Interviewer: The target is single-stranded DNA-binding protein from Campylobacter: MFNKVILVGNLTRDIELRSAGGFMIGSTGIAVTRKYKNGNGENVEDTLFIDITFFGKLSEVANQYLKKGSKLLIEGRLKLDTWQDQQGNTRSKHSVIVENMEMLDNKNTIINNSGNIASGNQVINTKPNYNQTQNNEKYEYVNNDTIPF

The starting minibinder is: SMRAALRELADILREPFPDLNPDYEDFVRRWEREADRMEGLISSKEFMQRFYNAFMDFYDAQHQ

Backbone model:
């Protein structure tokens, strides 16, 4: 069996952290927007919203560097949860267990030093010849599968 | 104590994983005994990471 989800989008809210014994659990959501033309030739936006959960070291890193609106790539597993509400009705919700992420927020790297952009590091409206790549070198790929032994 | 922290983590995990098998309680109790045995031998953070890794195996087995 195979279950893999890869999403690029923006956090819908600041991460809510909980912890026990130094282990962190981070809850938030991701918004994934798609733009296309409909059958009438009109430009349309369609946005997917889904809750995501970070665990362990990944939660610590995500909370340290991300906030509402931050752009990221996530890799994880889709899960369906079912429960009974207070009225006895069955409820269900899909969410993503995040296993890996990469930060894609170019705004954090737009730091203009002396009329230019330093490493890490992008002037969106100006392309200096110094490491003004699309922030991929600044992105942090964190894997929560590391065994602590 | 590391046992108390483990029980707290196990309860917190019920929120993002609300459909855990009834066997989860026995799984947690086995790990509580391990927490007692390992107290003072590893850090609480390291022990909780080991528990979380085993929890994901438990969860995956539940959904096979």

All structures and binding changes here are computed predictions, not laboratory measurements.

Is the candidate with binder substitutions I12K, L13M and Y52M an improvement over the start?

Designer: No, it's predicted to be a large step backward. In the starting binder, Ile12 and Leu13 on helix 1 rest against the target's Ile25, while Tyr52 on helix 3 meets the target's Phe23 and Phe55. The candidate has no reliable placement. Disturbing this hydrophobic cluster may be responsible, but no substitution can be singled out.

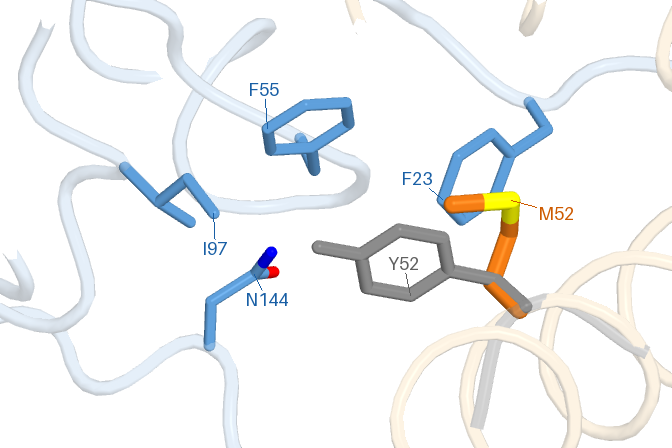
Y52M is overlaid on the earlier pose, with the old side chain gray, the new one orange, and target residues including Phe23, Phe55 and Ile97 blue. In every panel, a dashed line is a polar contact in that particular model; the text counts only contacts that most of the models share.

Interviewer: Do I12R, F17L and Y52R together improve, impair or maintain binding?

Designer: They likely impair it severely. The binder's Phe17, in the loop after helix 1, normally lies against target Phe55, Lys79 and Ile97. Removing that ring and putting arginines beside nonpolar target residues plausibly spoils the fit, though the new pose is too uncertain to read.

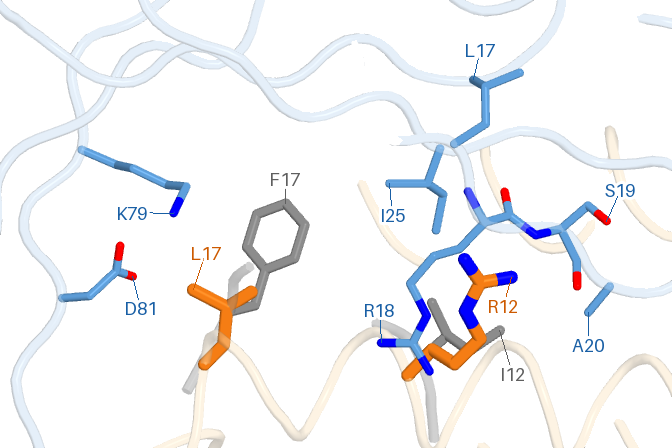
F17L and I12R are overlaid on the earlier pose near target Arg18, Ile25 and Lys79.

Interviewer: Would you classify L9Y as affinity-enhancing, affinity-reducing or neutral?

Designer: Affinity-reducing, by prediction. Leu9 on the binder's first helix touches target Phe23, and tyrosine also reaches target Ala20 and Ile25. Elsewhere, binder Leu13 leaves target Phe55, and binder Ser44 loses its hydrogen bond to the target's Gly21 backbone. The rigid ring may be awkward here despite touching more of the target.

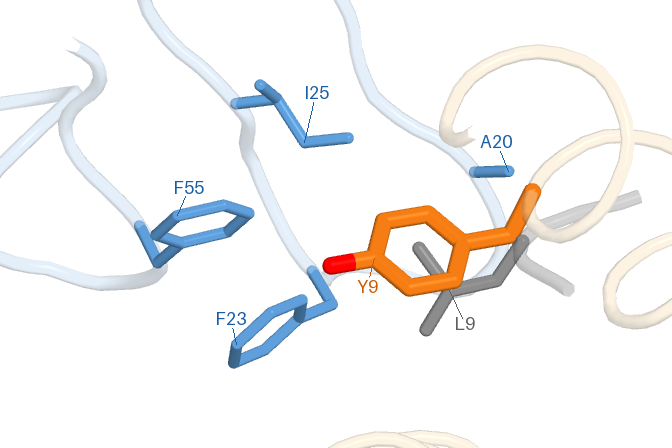
L9Y is shown with target Ala20, Phe23, Ile25 and Phe55.

Interviewer: Is the F17V, R50H and Y59K candidate an improvement?

Designer: No, it's a predicted step backward. Valine keeps none of binder Phe17's steady contacts. On helix 3, position 50 has no lasting contact before or after, and position 59 only grazes the target. The binder shifts, and its Glu15 loses a salt bridge to target Arg18. Valine may simply be too short to anchor the loop.

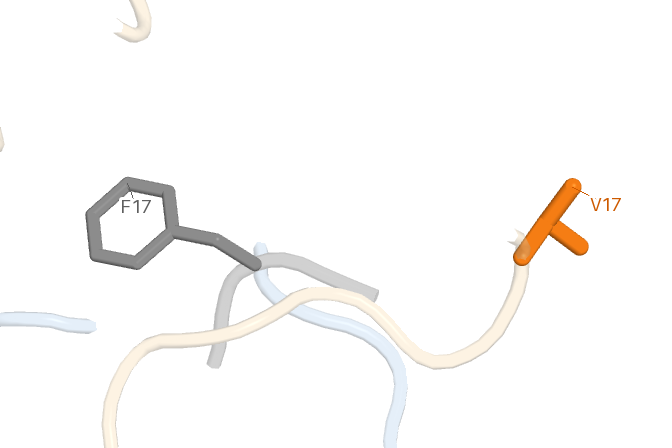
F17V is shown with the old binder laid onto the new pose.

Interviewer: What is your estimate for L9M: does it improve, impair or maintain binding?

Designer: It likely improves binding, and this becomes the current lead. Methionine sits against target Phe23, as leucine does. Binder Asp19 gains a hydrogen bond to the target's Thr82 backbone, but that also happens with L9Y, so the contacts don't explain the opposite outcomes. Perhaps a flexible, unbranched side chain settles here more easily than leucine or tyrosine.

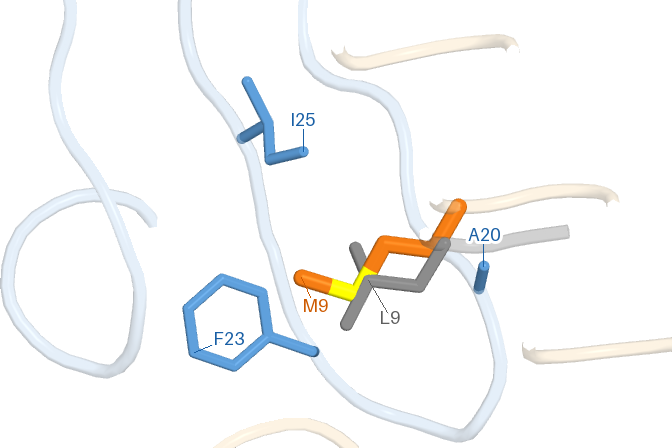
L9M is shown with target Ala20, Phe23 and Ile25.

Interviewer: How would you classify F17D, D19R and M56Y together?

Designer: As strongly affinity-reducing in the prediction, with no dependable pose. Arginine at binder position 19 could relieve repulsion from target Asp81, but aspartate at 17 puts a charge where a ring meets target Phe55 and Ile97. I suspect that cost dominates, though the bulkier tyrosine at the peripheral position 56 could contribute.

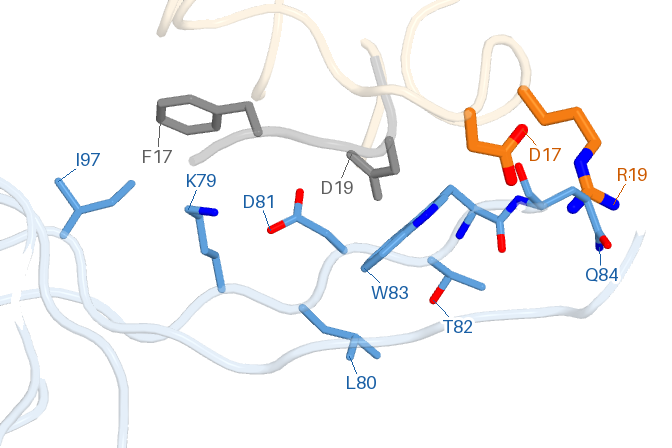
F17D and D19R are overlaid on the earlier pose near target Lys79, Asp81, Thr82 and Ile97.

Interviewer: Do E8L, S44H and D60P improve on the current lead?

Designer: No, they're predicted to be a major setback, and the binder's placement becomes uncertain. In the lead, Glu8 and Ser44 sit against target Ala20 and Gly21 respectively, and Asp60 forms a salt bridge with target Arg77. Proline removes that charge and may distort helix 3, while histidine may crowd the target's glycine loop.

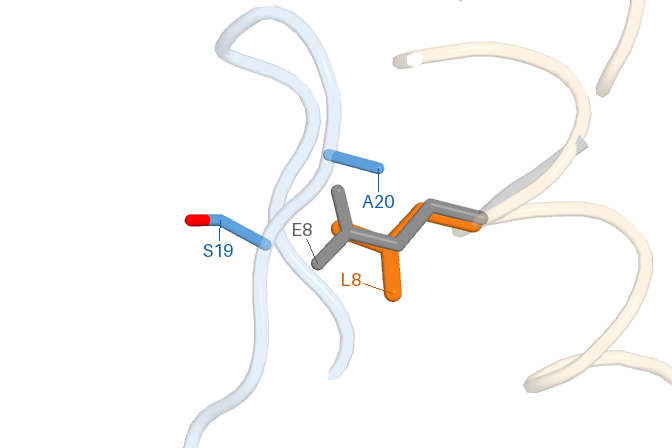
E8L is overlaid on the earlier pose beside target Ser19 and Ala20.

Interviewer: Does Y59R improve, impair or maintain binding?

Designer: It likely impairs binding greatly. In the current lead, Tyr59 lies along target Lys79 and hydrogen-bonds to target Asp81. Arginine could in principle pair with that aspartate, yet no trustworthy pose emerges. This lone substitution shows that the position matters, perhaps because the target's lysine suits a neighboring ring better than another positive charge.

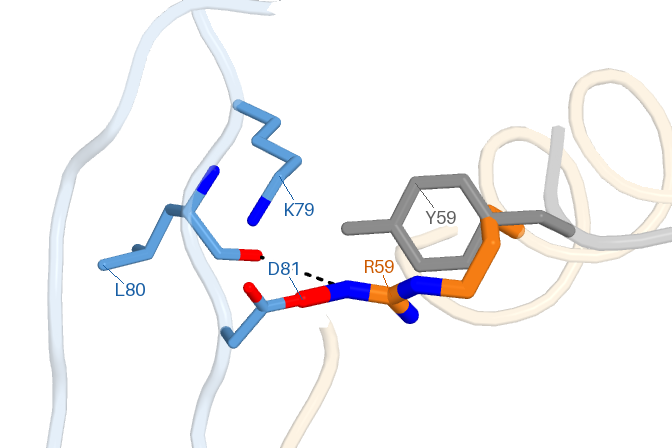
Y59R is shown with target Lys79, Leu80 and Asp81.

Interviewer: Is the M9L, F17M and Y59H candidate affinity-enhancing, affinity-reducing or neutral?

Designer: It's predicted to be sharply affinity-reducing. The pose shifts, and binder Met17 meets target Trp83 instead of Phe55, Lys79 and Ile97. Binder His59 only brushes target Lys79 and lacks the tyrosine's hydrogen bond. M9L also undoes the earlier gain, so all three substitutions may contribute.

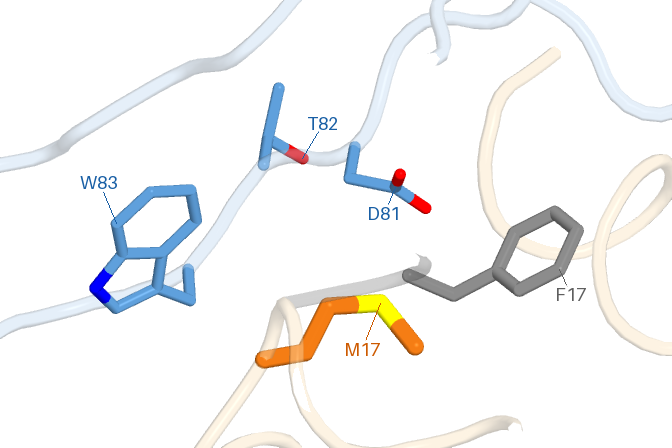
F17M is shown near target Asp81, Thr82 and Trp83, with the old binder laid onto the new pose.

Interviewer: Is the A5D, D19G and D57R candidate an improvement over the current lead?

Designer: Yes, a predicted improvement, and all three join Met9 in the lead. On helix 1, Asp5 settles against target Gly21, which alanine only skims. Gly19 gives up the binder's hydrogen bond to target Thr82, but also removes a negative charge beside target Asp81. Binder position 57 has no steady contact either way, while Met9 now also reaches target Ser19, Ala20 and Ile25. Relief of repulsion is a plausible reason, though no candidate isolates it.

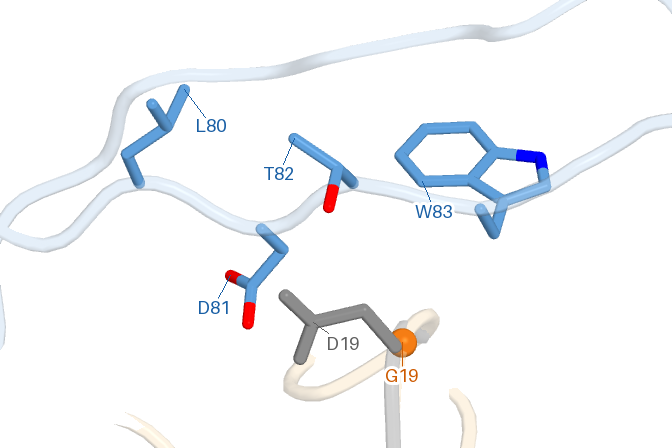
D19G is shown with target Asp81, Thr82 and Trp83.

Interviewer: Estimate whether M9W, P18Y and M48S improve, impair or maintain binding.

Designer: They likely impair it badly, leaving no credible pose. The lead's Met9 and Met48 both touch target Phe23, and its loop residue Pro18 rests on target Asp81 and Trp83. Tryptophan may be too bulky, serine too small and polar, and tyrosine unable to hold the loop's shape as proline does.

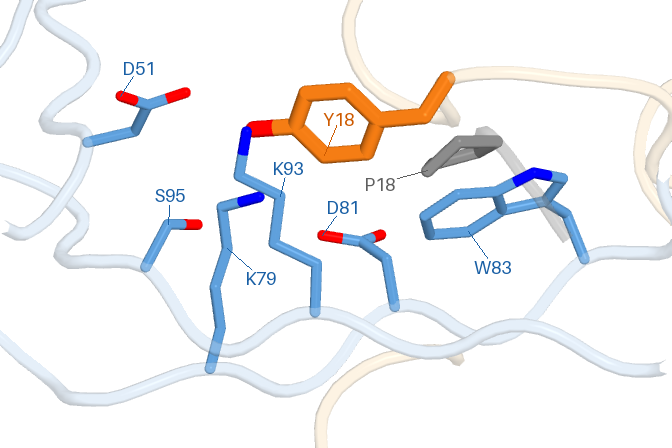
P18Y is shown with target residues including Lys79, Asp81 and Trp83.

Interviewer: Which class does the I12F, K45F and Y52F candidate fall into?

Designer: Strongly affinity-reducing, as modelled. In a shifted pose, binder Phe12 extends beyond target Arg18 to Ala20 and Ile25, both of which binder Met9 loses, suggesting competition for space. Binder position 45 trades its backbone hydrogen bond with target Gly21 for contact with target Lys57. Binder Phe52 keeps the tyrosine's aromatic partners.

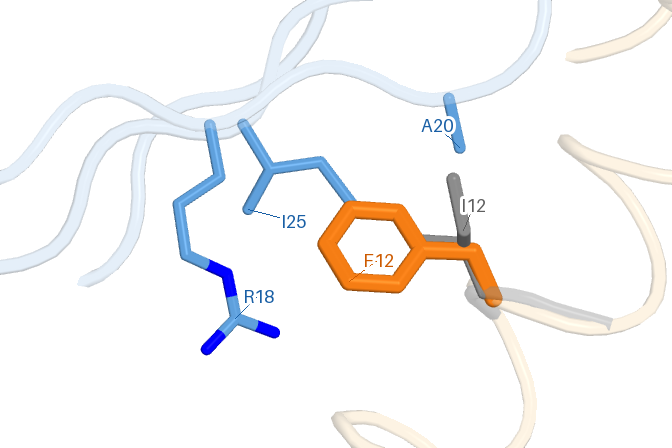
I12F is shown near target Arg18, Ala20 and Ile25, with the old binder laid onto the new pose.

Interviewer: Do I12Q, P18N and Q64W improve on the current lead?

Designer: No, I expect much weaker binding, and the new contacts can't be assigned. Polar amides replace binder Ile12, which leans on target Arg18, and binder Pro18, which meets target Trp83. Losing that nonpolar packing seems a likelier cause than changing the binder's terminal Gln64, which has no stable contact.

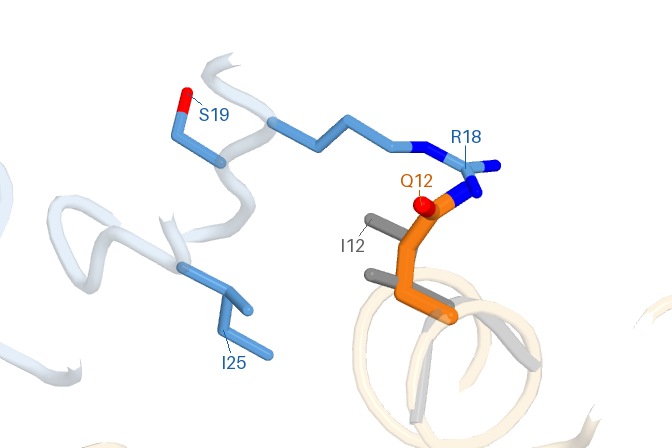
I12Q is overlaid on the earlier pose near target Arg18, Ser19 and Ile25.

Interviewer: Would L13V, K45I and D60Q improve, impair or maintain binding?

Designer: They likely impair it heavily, with no convincing placement. Valine shortens the binder side chain that reaches target Ile25, and glutamine cannot keep the salt bridge to target Arg77. Binder Lys45 bonds to target Gly21 through its backbone, which isoleucine could also do, although a branched side chain might hinder the approach.

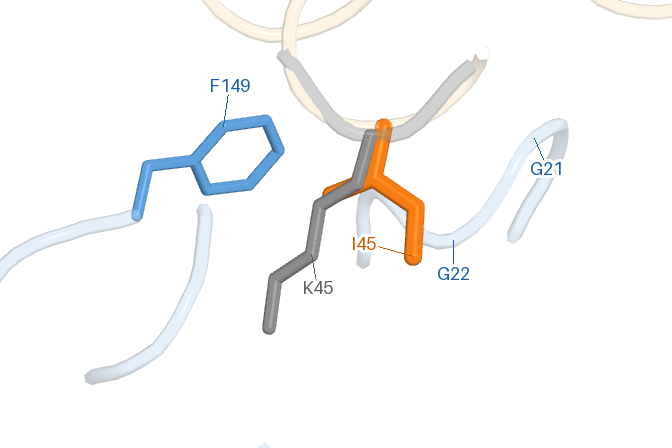
K45I is overlaid on the earlier pose near target Gly21, Gly22 and Phe149.

Interviewer: Classify L6V, P16L and Y52F together as affinity-enhancing, affinity-reducing or neutral.

Designer: Affinity-enhancing, by prediction, so the current lead takes all three. Their own contacts don't explain it: binder position 6 still has no steady partner, Leu16 keeps the backbone hydrogen bond to target Lys79, and Phe52 stays against target Phe23 and Phe55. The gain may come from a shift in pose, which brings binder Asp5, Lys45 and Gln49 against target Ala20, Gly22 and Phe23 respectively, even as binder Met9 draws back to Phe23 alone.

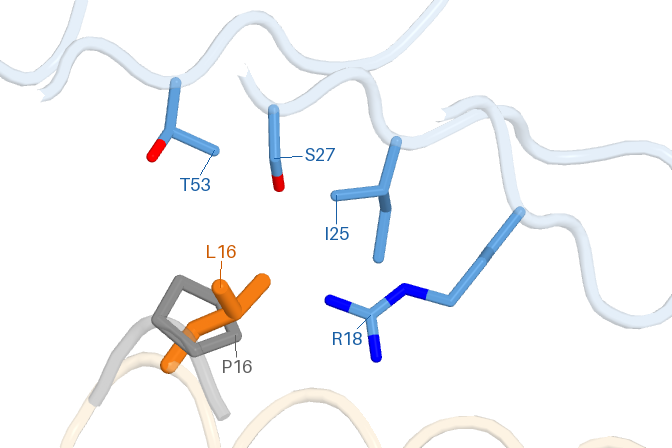
P16L is shown with target Arg18, Ile25, Ser27 and Thr53.

Interviewer: Is the K45Q, M56R and D60K candidate an improvement?

Designer: No, it's predicted to be far worse. Binder Gln45 keeps the backbone bond to target Gly21 but loses lysine's salt bridge to target Glu60. Reversing the charge of binder Asp60 removes the bridge to target Arg77. The pose moves, and binder Arg56 and Lys60 meet Phe149 at the target's tail, which apparently doesn't compensate.

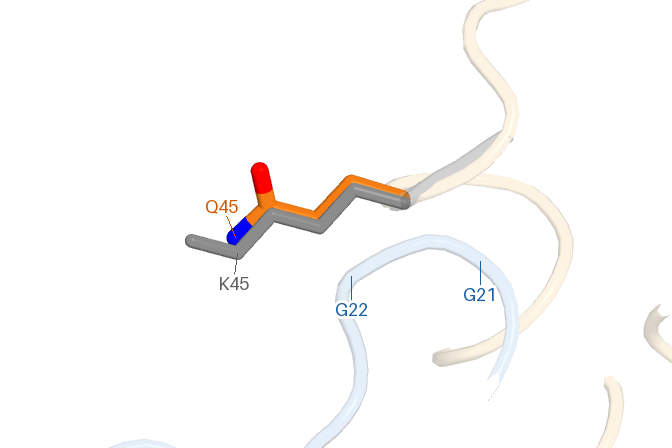
K45Q is shown near target Gly21 and Gly22, with the old binder laid onto the new pose.

Interviewer: Which design comes out best overall?

Designer: The one carrying A5D, L6V, L9M, P16L, D19G, Y52F and D57R. It has a confidently modelled interface and is predicted to bind far better than the start: SMRADVREMADILRELFPGLNPDYEDFVRRWEREADRMEGLISSKEFMQRFFNAFMRFYDAQHQ

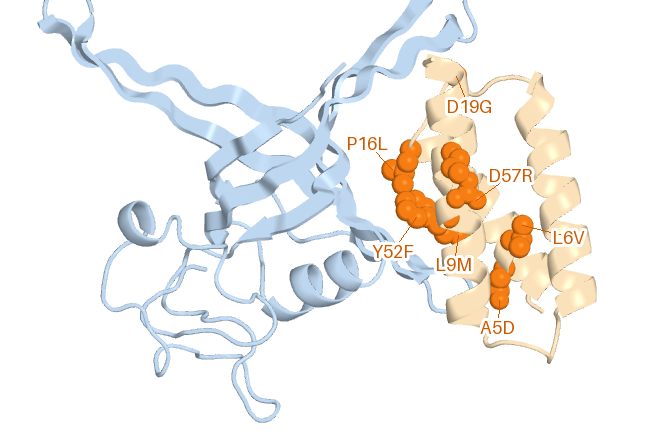
The final complex is shown with the target pale blue, the binder pale orange, and side chains that differ from the start as orange spheres.

Interviewer: What does this target want from a binder?

Designer: The predictions favor nonpolar cover for the target's Phe23, Phe55 and Ile97, supplied by methionines at binder positions 9 and 48, phenylalanine at 17, and an aromatic ring at 52, whose hydroxyl appears dispensable. They also favor binder Tyr59 against target Lys79 and Asp81, and keeping the binder's Ile12, Leu13 and Pro18.

Around that core, the favored design pairs binder Glu15, Lys45 and Asp60 with target Arg18, Glu60 and Arg77 respectively, and drops the binder's negative charge at 19.

The predictions disfavor large rings at binder position 9, arginine at 59, smaller or charged replacements for Phe17, polar residues in the hydrophobic contacts, and broken salt bridges. Only positions 9 and 59 are tested alone, so the other preferences are inferred from contacts and grouped substitutions.